The target was thioredoxin.

Target sequence: MKFYLLVLFLTASCTDASQAQNQESSNQTEQTTITQENAENDEIEYLVTFIELGSVNCVPCKMMQPVMKEIEEEFGDQVKVIFYDVWTEEGQPYSQKYGIRVIPTQVFLDKHGNEYYRHEGFFPKEEIIEILKMQGVE

Starting minibinder sequence: MKELLMEENGTFFLYRLTDEDGDEYYFPYAVDEDGEEYRAIFDADEAGLKDVRMFYKWFKDRNQ

Predicted starting complex, target first:
Amino acid sequence: MKFYLLVLFLTASCTDASQAQNQESSNQTEQTTITQENAENDEIEYLVTFIELGSVNCVPCKMMQPVMKEIEEEFGDQVKVIFYDVWTEEGQPYSQKYGIRVIPTQVFLDKHGNEYYRHEGFFPKEEIIEILKMQGVE
Amino acid sequence: MKELLMEENGTFFLYRLTDEDGDEYYFPYAVDEDGEEYRAIFDADEAGLKDVRMFYKWFKDRNQ
């Protein structure tokens, strides 16, 4: 019950969906370069990269942890799941790279590294699966 | 229920939210000069207050 009410408060701000054209998101090359350094496990071409930008302690961020784990367990051969903690020095630059203003924010990249969807706040697993299927995830 | 705890220059607001069960949360809300909204939700405890301060710094640093 209480988490439902919190999710409703967060979802009432769906007005940011119209700002999905982030030209800085074309910096996929930097992540690809880092990923190539660990190439032993990168023979799989992912259909989607699912990025959560958040913090460890924000309320809906904590609710997203099991959701991300379930997605990785069920679709990990097709979907790369990444979490950035935007309070840390390591994660903070990604909040600017993806232009986020709300935590948590989920960013979905296609197989070419282009953003095709984003969502703010708690994002239920079944809704995420619908977004994954847009790119052919089964 | 929403109670304003702090406001700065009409651009940053900190609210306390109370749900149906009486649980309380901190809700920082901010608007930049372009009208874009920034927001998050934290538990209303010491760790949540630390996260509110991190949120405030994050908002201010984005205006650099």

All structures were predicted, and the binding outcomes were computed from them rather than measured.

## Mutant 1: Y38D/R39V

Binder residues Tyr38 and Arg39, in the fourth strand, had no assignable contacts because the starting design could not be placed reliably on the target. Y38D/R39V weakened predicted binding. The mutant's placement was also uncertain, so contacts could not explain the result.

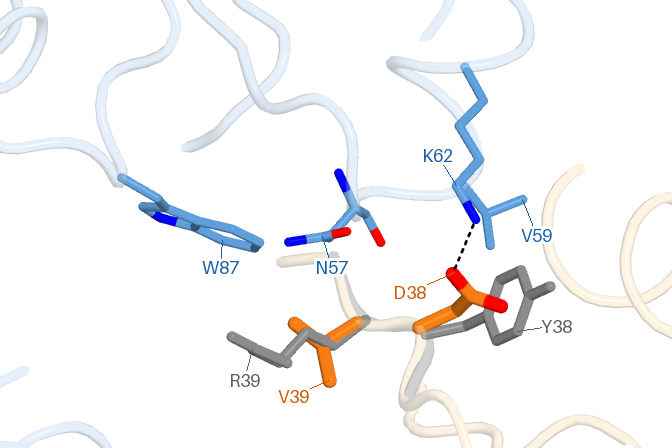
Y38D/R39V near target Asn57, Val59, Lys62 and Trp87, with the old binder laid onto the new pose (old side chains gray, new ones orange, target residues blue). The close-ups each come from a single predicted structure, whose polar contacts are dashed; the text follows the consensus of the predictions, so the two can differ.

## Mutant 2: F55V

F55V replaced an aromatic residue of the binder's helix, whose partners were undefined, with a smaller, β-branched one. When it was introduced, modelled binding weakened. No reliable pose emerged, although valine's low helix propensity may have contributed.

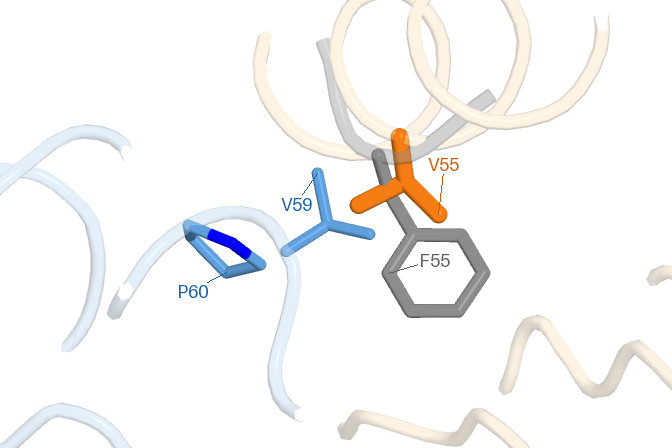
F55V near target Val59 and Pro60, with the old binder laid onto the new pose.

## Mutant 3: D51L

D51L exchanged an acidic residue of the same helix, also without defined contacts, for a hydrophobic one. For predicted binding, the substitution was harmful. The complex remained too uncertain to show why.

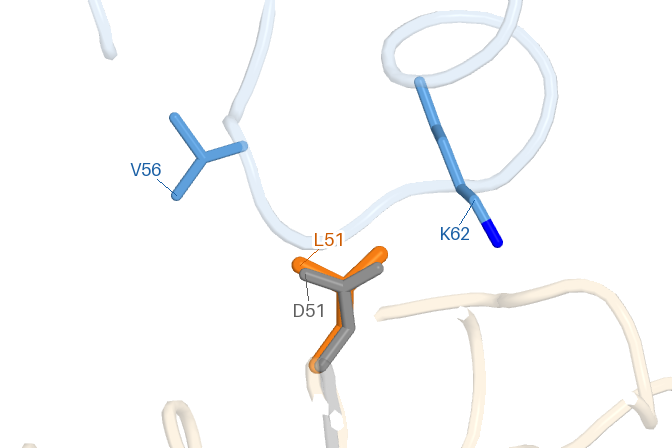
D51L near target Val56 and Lys62, with the old binder superposed on the new pose.

## Mutant 4: R62H

Arg62 lay near the end of the binder's helix, with no established partner. R62H, which introduced a shorter, polar ring, weakened predicted binding. The mutant had no dependable pose to interpret, and the starting sequence remained the best design so far.

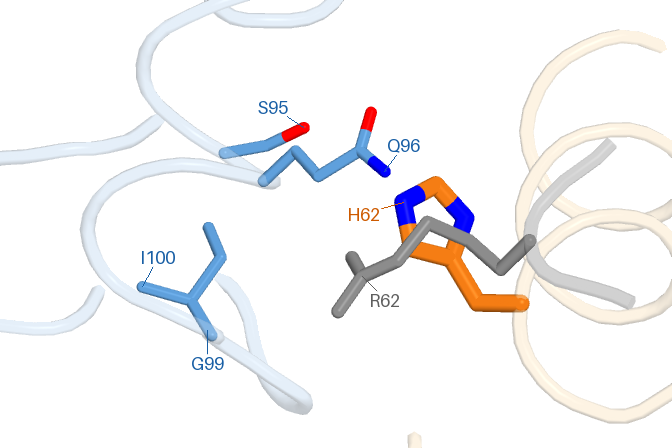
R62H beside target Ser95, Gln96, Gly99 and Ile100.

## Mutant 5: R62L

R62L replaced the same arginine with an uncharged, aliphatic residue. With this substitution, predicted binding improved greatly. The binder now adopted a well-defined pose, with Leu62 resting against Ser95 and Gln96 in a target helix. Because histidine had not helped, removing arginine was probably insufficient; leucine may both favor the binder's helix and fit the nonpolar portions of these polar residues. R62L was carried forward.

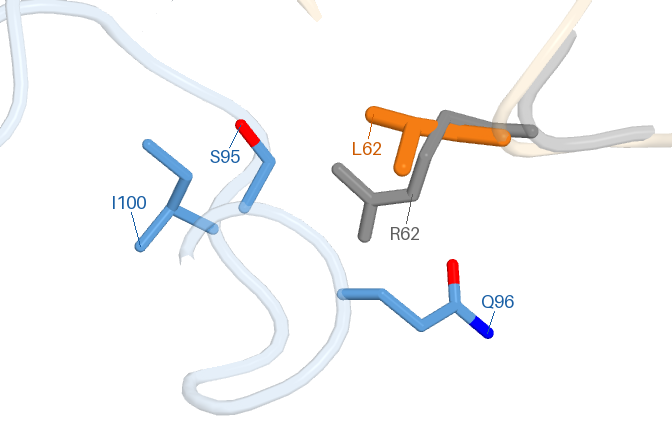
R62L near target Ser95, Gln96 and Ile100, with the old binder laid onto the new pose.

## Mutant 6: M6F

Met6, in the binder's first strand, contacted target Leu6 and Leu10. For modelled binding, M6F was very harmful. The binder could no longer be placed with confidence, suggesting that a rigid ring did not fit where flexible methionine had, even though both are hydrophobic.

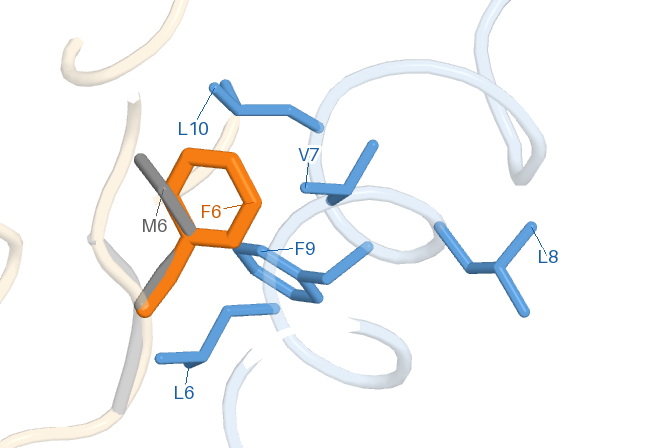
M6F laid onto the earlier pose, beside target residues Leu6 to Leu10.

## Mutant 7: L49I

Leu49, in the binder's helix, made no consistent contact with the target. L49I greatly weakened predicted binding. Isoleucine likewise found no steady partner, but the pose moved and binder Trp58 lost its contact with target Ile103. The effect was presumably indirect, perhaps through β-branching that disturbed the helix or its packing.

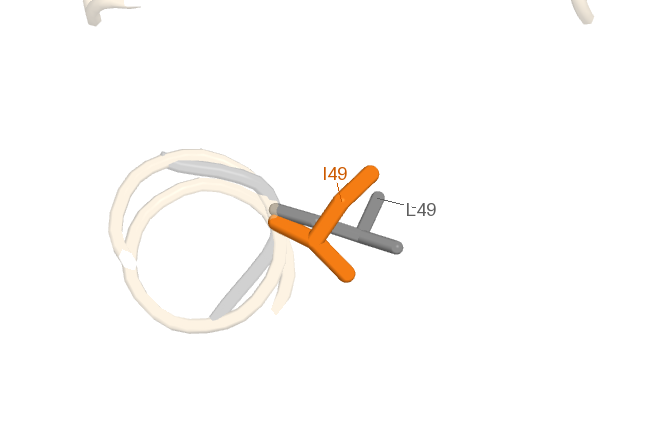
L49I with the old binder laid onto the new pose and no target residue near enough to draw.

## Mutant 8: L14Y/R39Q

Leu14, in the binder's second strand, had no persistent target contact. Binder Arg39 formed a backbone-to-backbone hydrogen bond with target Arg101, lay against Val102 and made a salt bridge with Glu120. When L14Y/R39Q was introduced, predicted binding fell sharply. No reliable pose remained. Neutral glutamine cannot form the salt bridge, and tyrosine adds bulk, so either substitution could have been responsible.

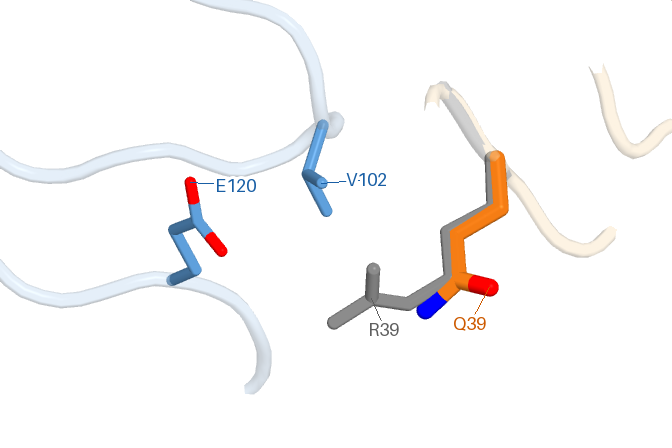
R39Q laid onto the earlier pose, beside target Val102 and Glu120.

## Mutant 9: L14F

L14F changed only binder Leu14, which had no steady partner on the target. For computed binding, it was severely harmful. The pose again became uncertain. Both mutants with an aromatic residue here had fared badly, possibly because a ring disrupted the binder's own packing. The preceding loss therefore could not be assigned to R39Q.

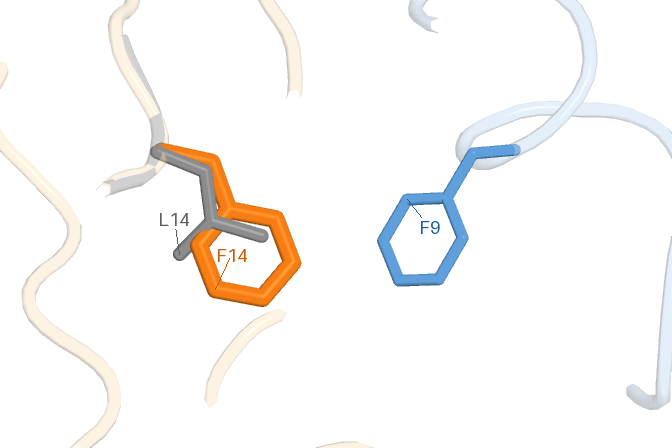
L14F superposed on the earlier pose, near target Phe9.

## Mutant 10: R39I/Y56H

Binder Arg39 engaged target Arg101, Val102 and Glu120, while Tyr56 in the binder's helix touched target Leu10. R39I/Y56H greatly weakened predicted binding. In a shifted pose, Ile39 made backbone hydrogen bonds with target Arg101 and Ile103 but lacked the salt bridge and the Val102 contact, and His56 had no regular partner. Binder Trp58 and Leu62 also lost their packing against target Ile103 and Ser95, respectively. The extra backbone bond apparently could not offset these losses, though the substitutions' effects could not be separated.

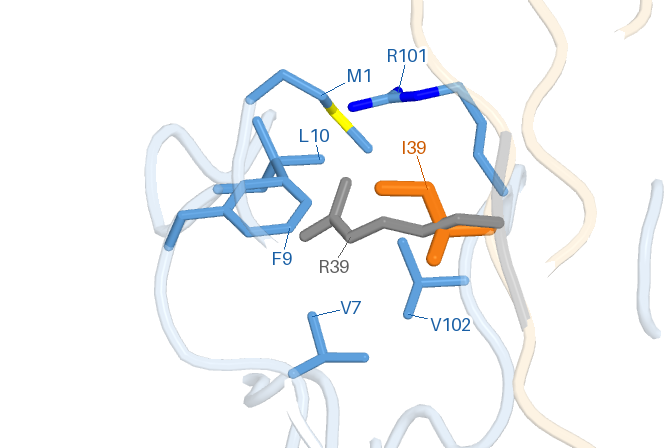
R39I near target Phe9, Leu10, Arg101 and Val102, with the old binder laid onto the new pose.

## Mutant 11: E36N

Glu36, in the binder's fourth strand, lay against target Arg101 and formed a salt bridge with it. When E36N was introduced, predicted binding improved. The pose adjusted, and Asn36 still touched Arg101 without the charge pairing. The contacts did not readily explain the gain, although exposed salt bridges often contribute little, and a shorter side chain may have let the strand settle better. E36N joined R62L in the best design so far.

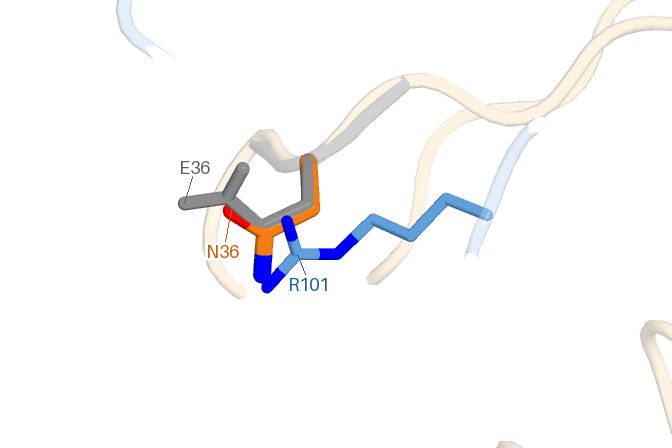
E36N beside target Arg101, with the old binder superposed on the new pose.

## Mutant 12: D43G

Asp43, in a binder loop, formed a salt bridge with target Lys62. For predicted binding, D43G was very harmful. Gly43 only grazed target Val59, and as the pose moved, binder Phe42, Trp58 and Leu62 lost their packing against target Trp87, Val86 and Ser95, respectively. Removing the charge pair and adding backbone flexibility may both have loosened the interface.

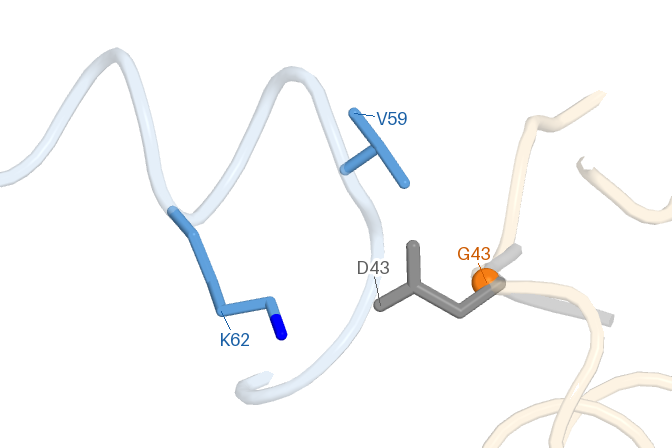
D43G beside target Val59 and Lys62.

## Mutant 13: Y38N

Binder Tyr38 rested against target Arg101. Y38N greatly weakened modelled binding. The mutant had no dependable pose. An aromatic ring offers arginine a broad surface to lie against, which the small amide of asparagine probably could not supply.

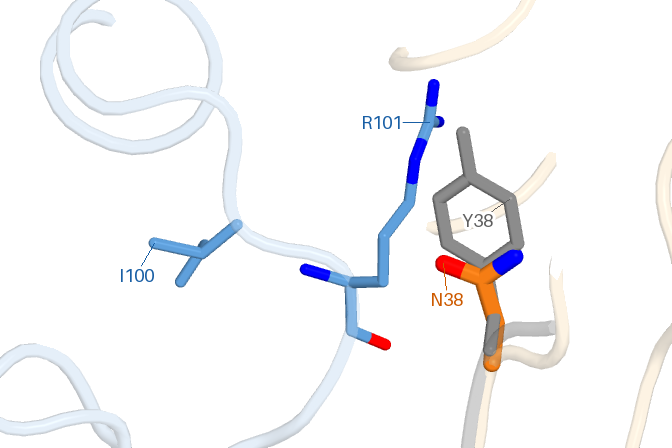
Y38N beside target Ile100 and Arg101.

## Mutant 14: Y25F/I41W

Tyr25, in the binder's third strand, contacted target Leu6 and Val59. Ile41, in a binder loop, touched target Leu6, Leu10 and Pro60 and shared a backbone hydrogen bond with Val59. With Y25F/I41W introduced, predicted binding improved. Phe25 retained the Val59 contact, while Trp41 kept the backbone bond and lay against both Val59 and Pro60; neither retained contact with the target leucines. Better coverage of this nonpolar patch may explain the gain, although neither substitution was tested alone. Both were carried forward.

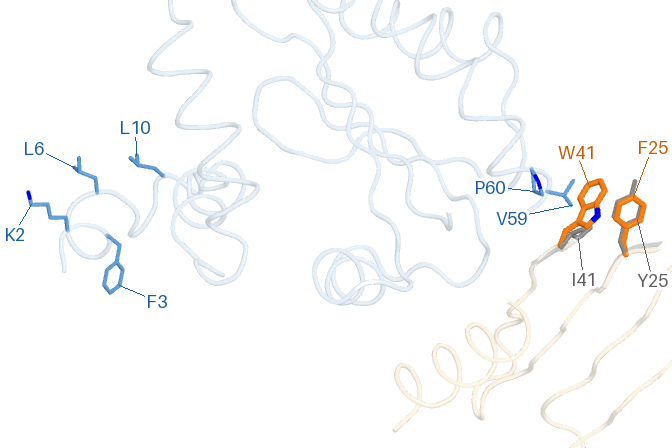
Y25F/I41W near target Leu6, Leu10, Val59 and Pro60.

## Mutant 15: Y38W/A40Y

Binder Tyr38 contacted target Arg101, and Ala40, in the adjoining binder loop, contacted target Ile103. For predicted binding, Y38W/A40Y was highly detrimental. The binder's placement became uncertain. Enlarging both residues may have crowded the target loop, but the effect could not be traced to either one.

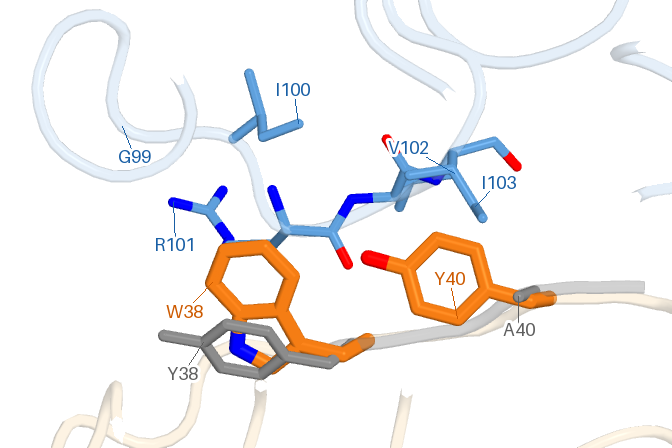
Y38W/A40Y laid onto the earlier pose, beside target residues Gly99 to Ile103.

## Mutant 16: L62Y

Binder Leu62 lay against target Ser95 and Gln96. L62Y weakened predicted binding. Tyr62 kept those contacts, reached target Gly99 and Ile100, and hydrogen-bonded to the backbones of Ser95 and Ile100. However, the binder moved and its Trp58 parted from target Ile103. The larger ring seemed to gain local contacts at the expense of packing elsewhere, and leucine was retained.

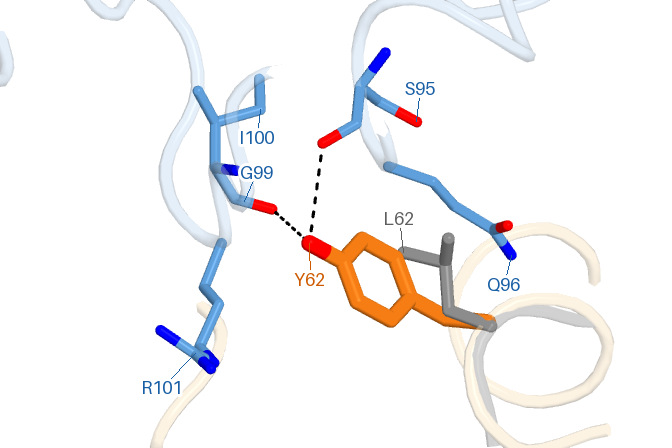
L62Y near target Ser95, Gln96, Gly99 and Ile100, with the old binder laid onto the new pose.

## The resulting design and the target's preferences

The best design overall was mutant 14, which carried Y25F/E36N/I41W/R62L. It had a confidently modelled interface and far better predicted binding than the starting design.

Final sequence: MKELLMEENGTFFLYRLTDEDGDEFYFPYAVDEDGNEYRAWFDADEAGLKDVRMFYKWFKDLNQ

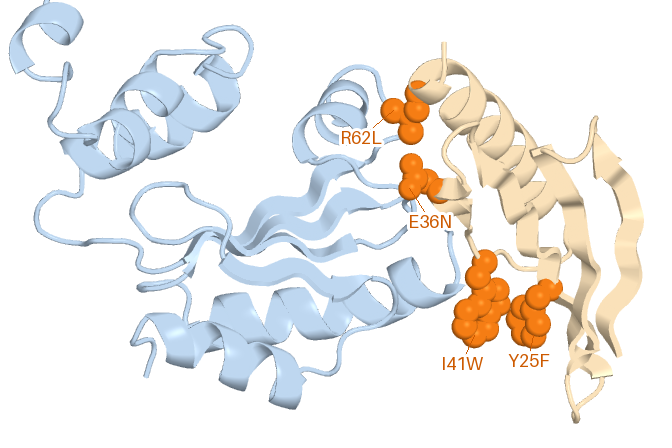
The final complex, with the target pale blue, the binder pale orange and side chains differing from the start as orange spheres.

The predictions favored a binder that met thioredoxin in three regions. Along the target loop from Arg101 to Ile103, they favored neutral Asn36 and aromatic Tyr38 on the binder against target Arg101, with a small Ala40 against Ile103. Binder Arg39 supplied a backbone hydrogen bond and a positive charge for target Glu120, although positions 39 and 40 were never varied alone.

Around target Val59 and Pro60, the preferred binder residues were the aromatic pair Phe25 and Trp41. Beside them, binder Phe42 contacted target Cys58, Trp87 and Ile103, and the binder's acidic Asp43 paired with target Lys62.

In the third region, the binder's helix surrounded target Trp87 with hydrogen-bonding Asp51 and hydrophobic Met54, Phe55 and Trp58. Trp58 also hydrogen-bonded to target Ser95 and reached Ile100, Arg101 and Ile103, the last a contact that several poorer mutants lost. At binder position 62, leucine was preferred to arginine, histidine or tyrosine.

The predictions argued against aromatic rings at binder positions 6 and 14, a small polar residue at 38, enlarging 38 and 40 together, glycine at 43, leucine at 51, and β-branched residues at 49 and 55. Overall, they favored side chains that preserved the fit of all three regions over those that added contacts in one while disturbing another.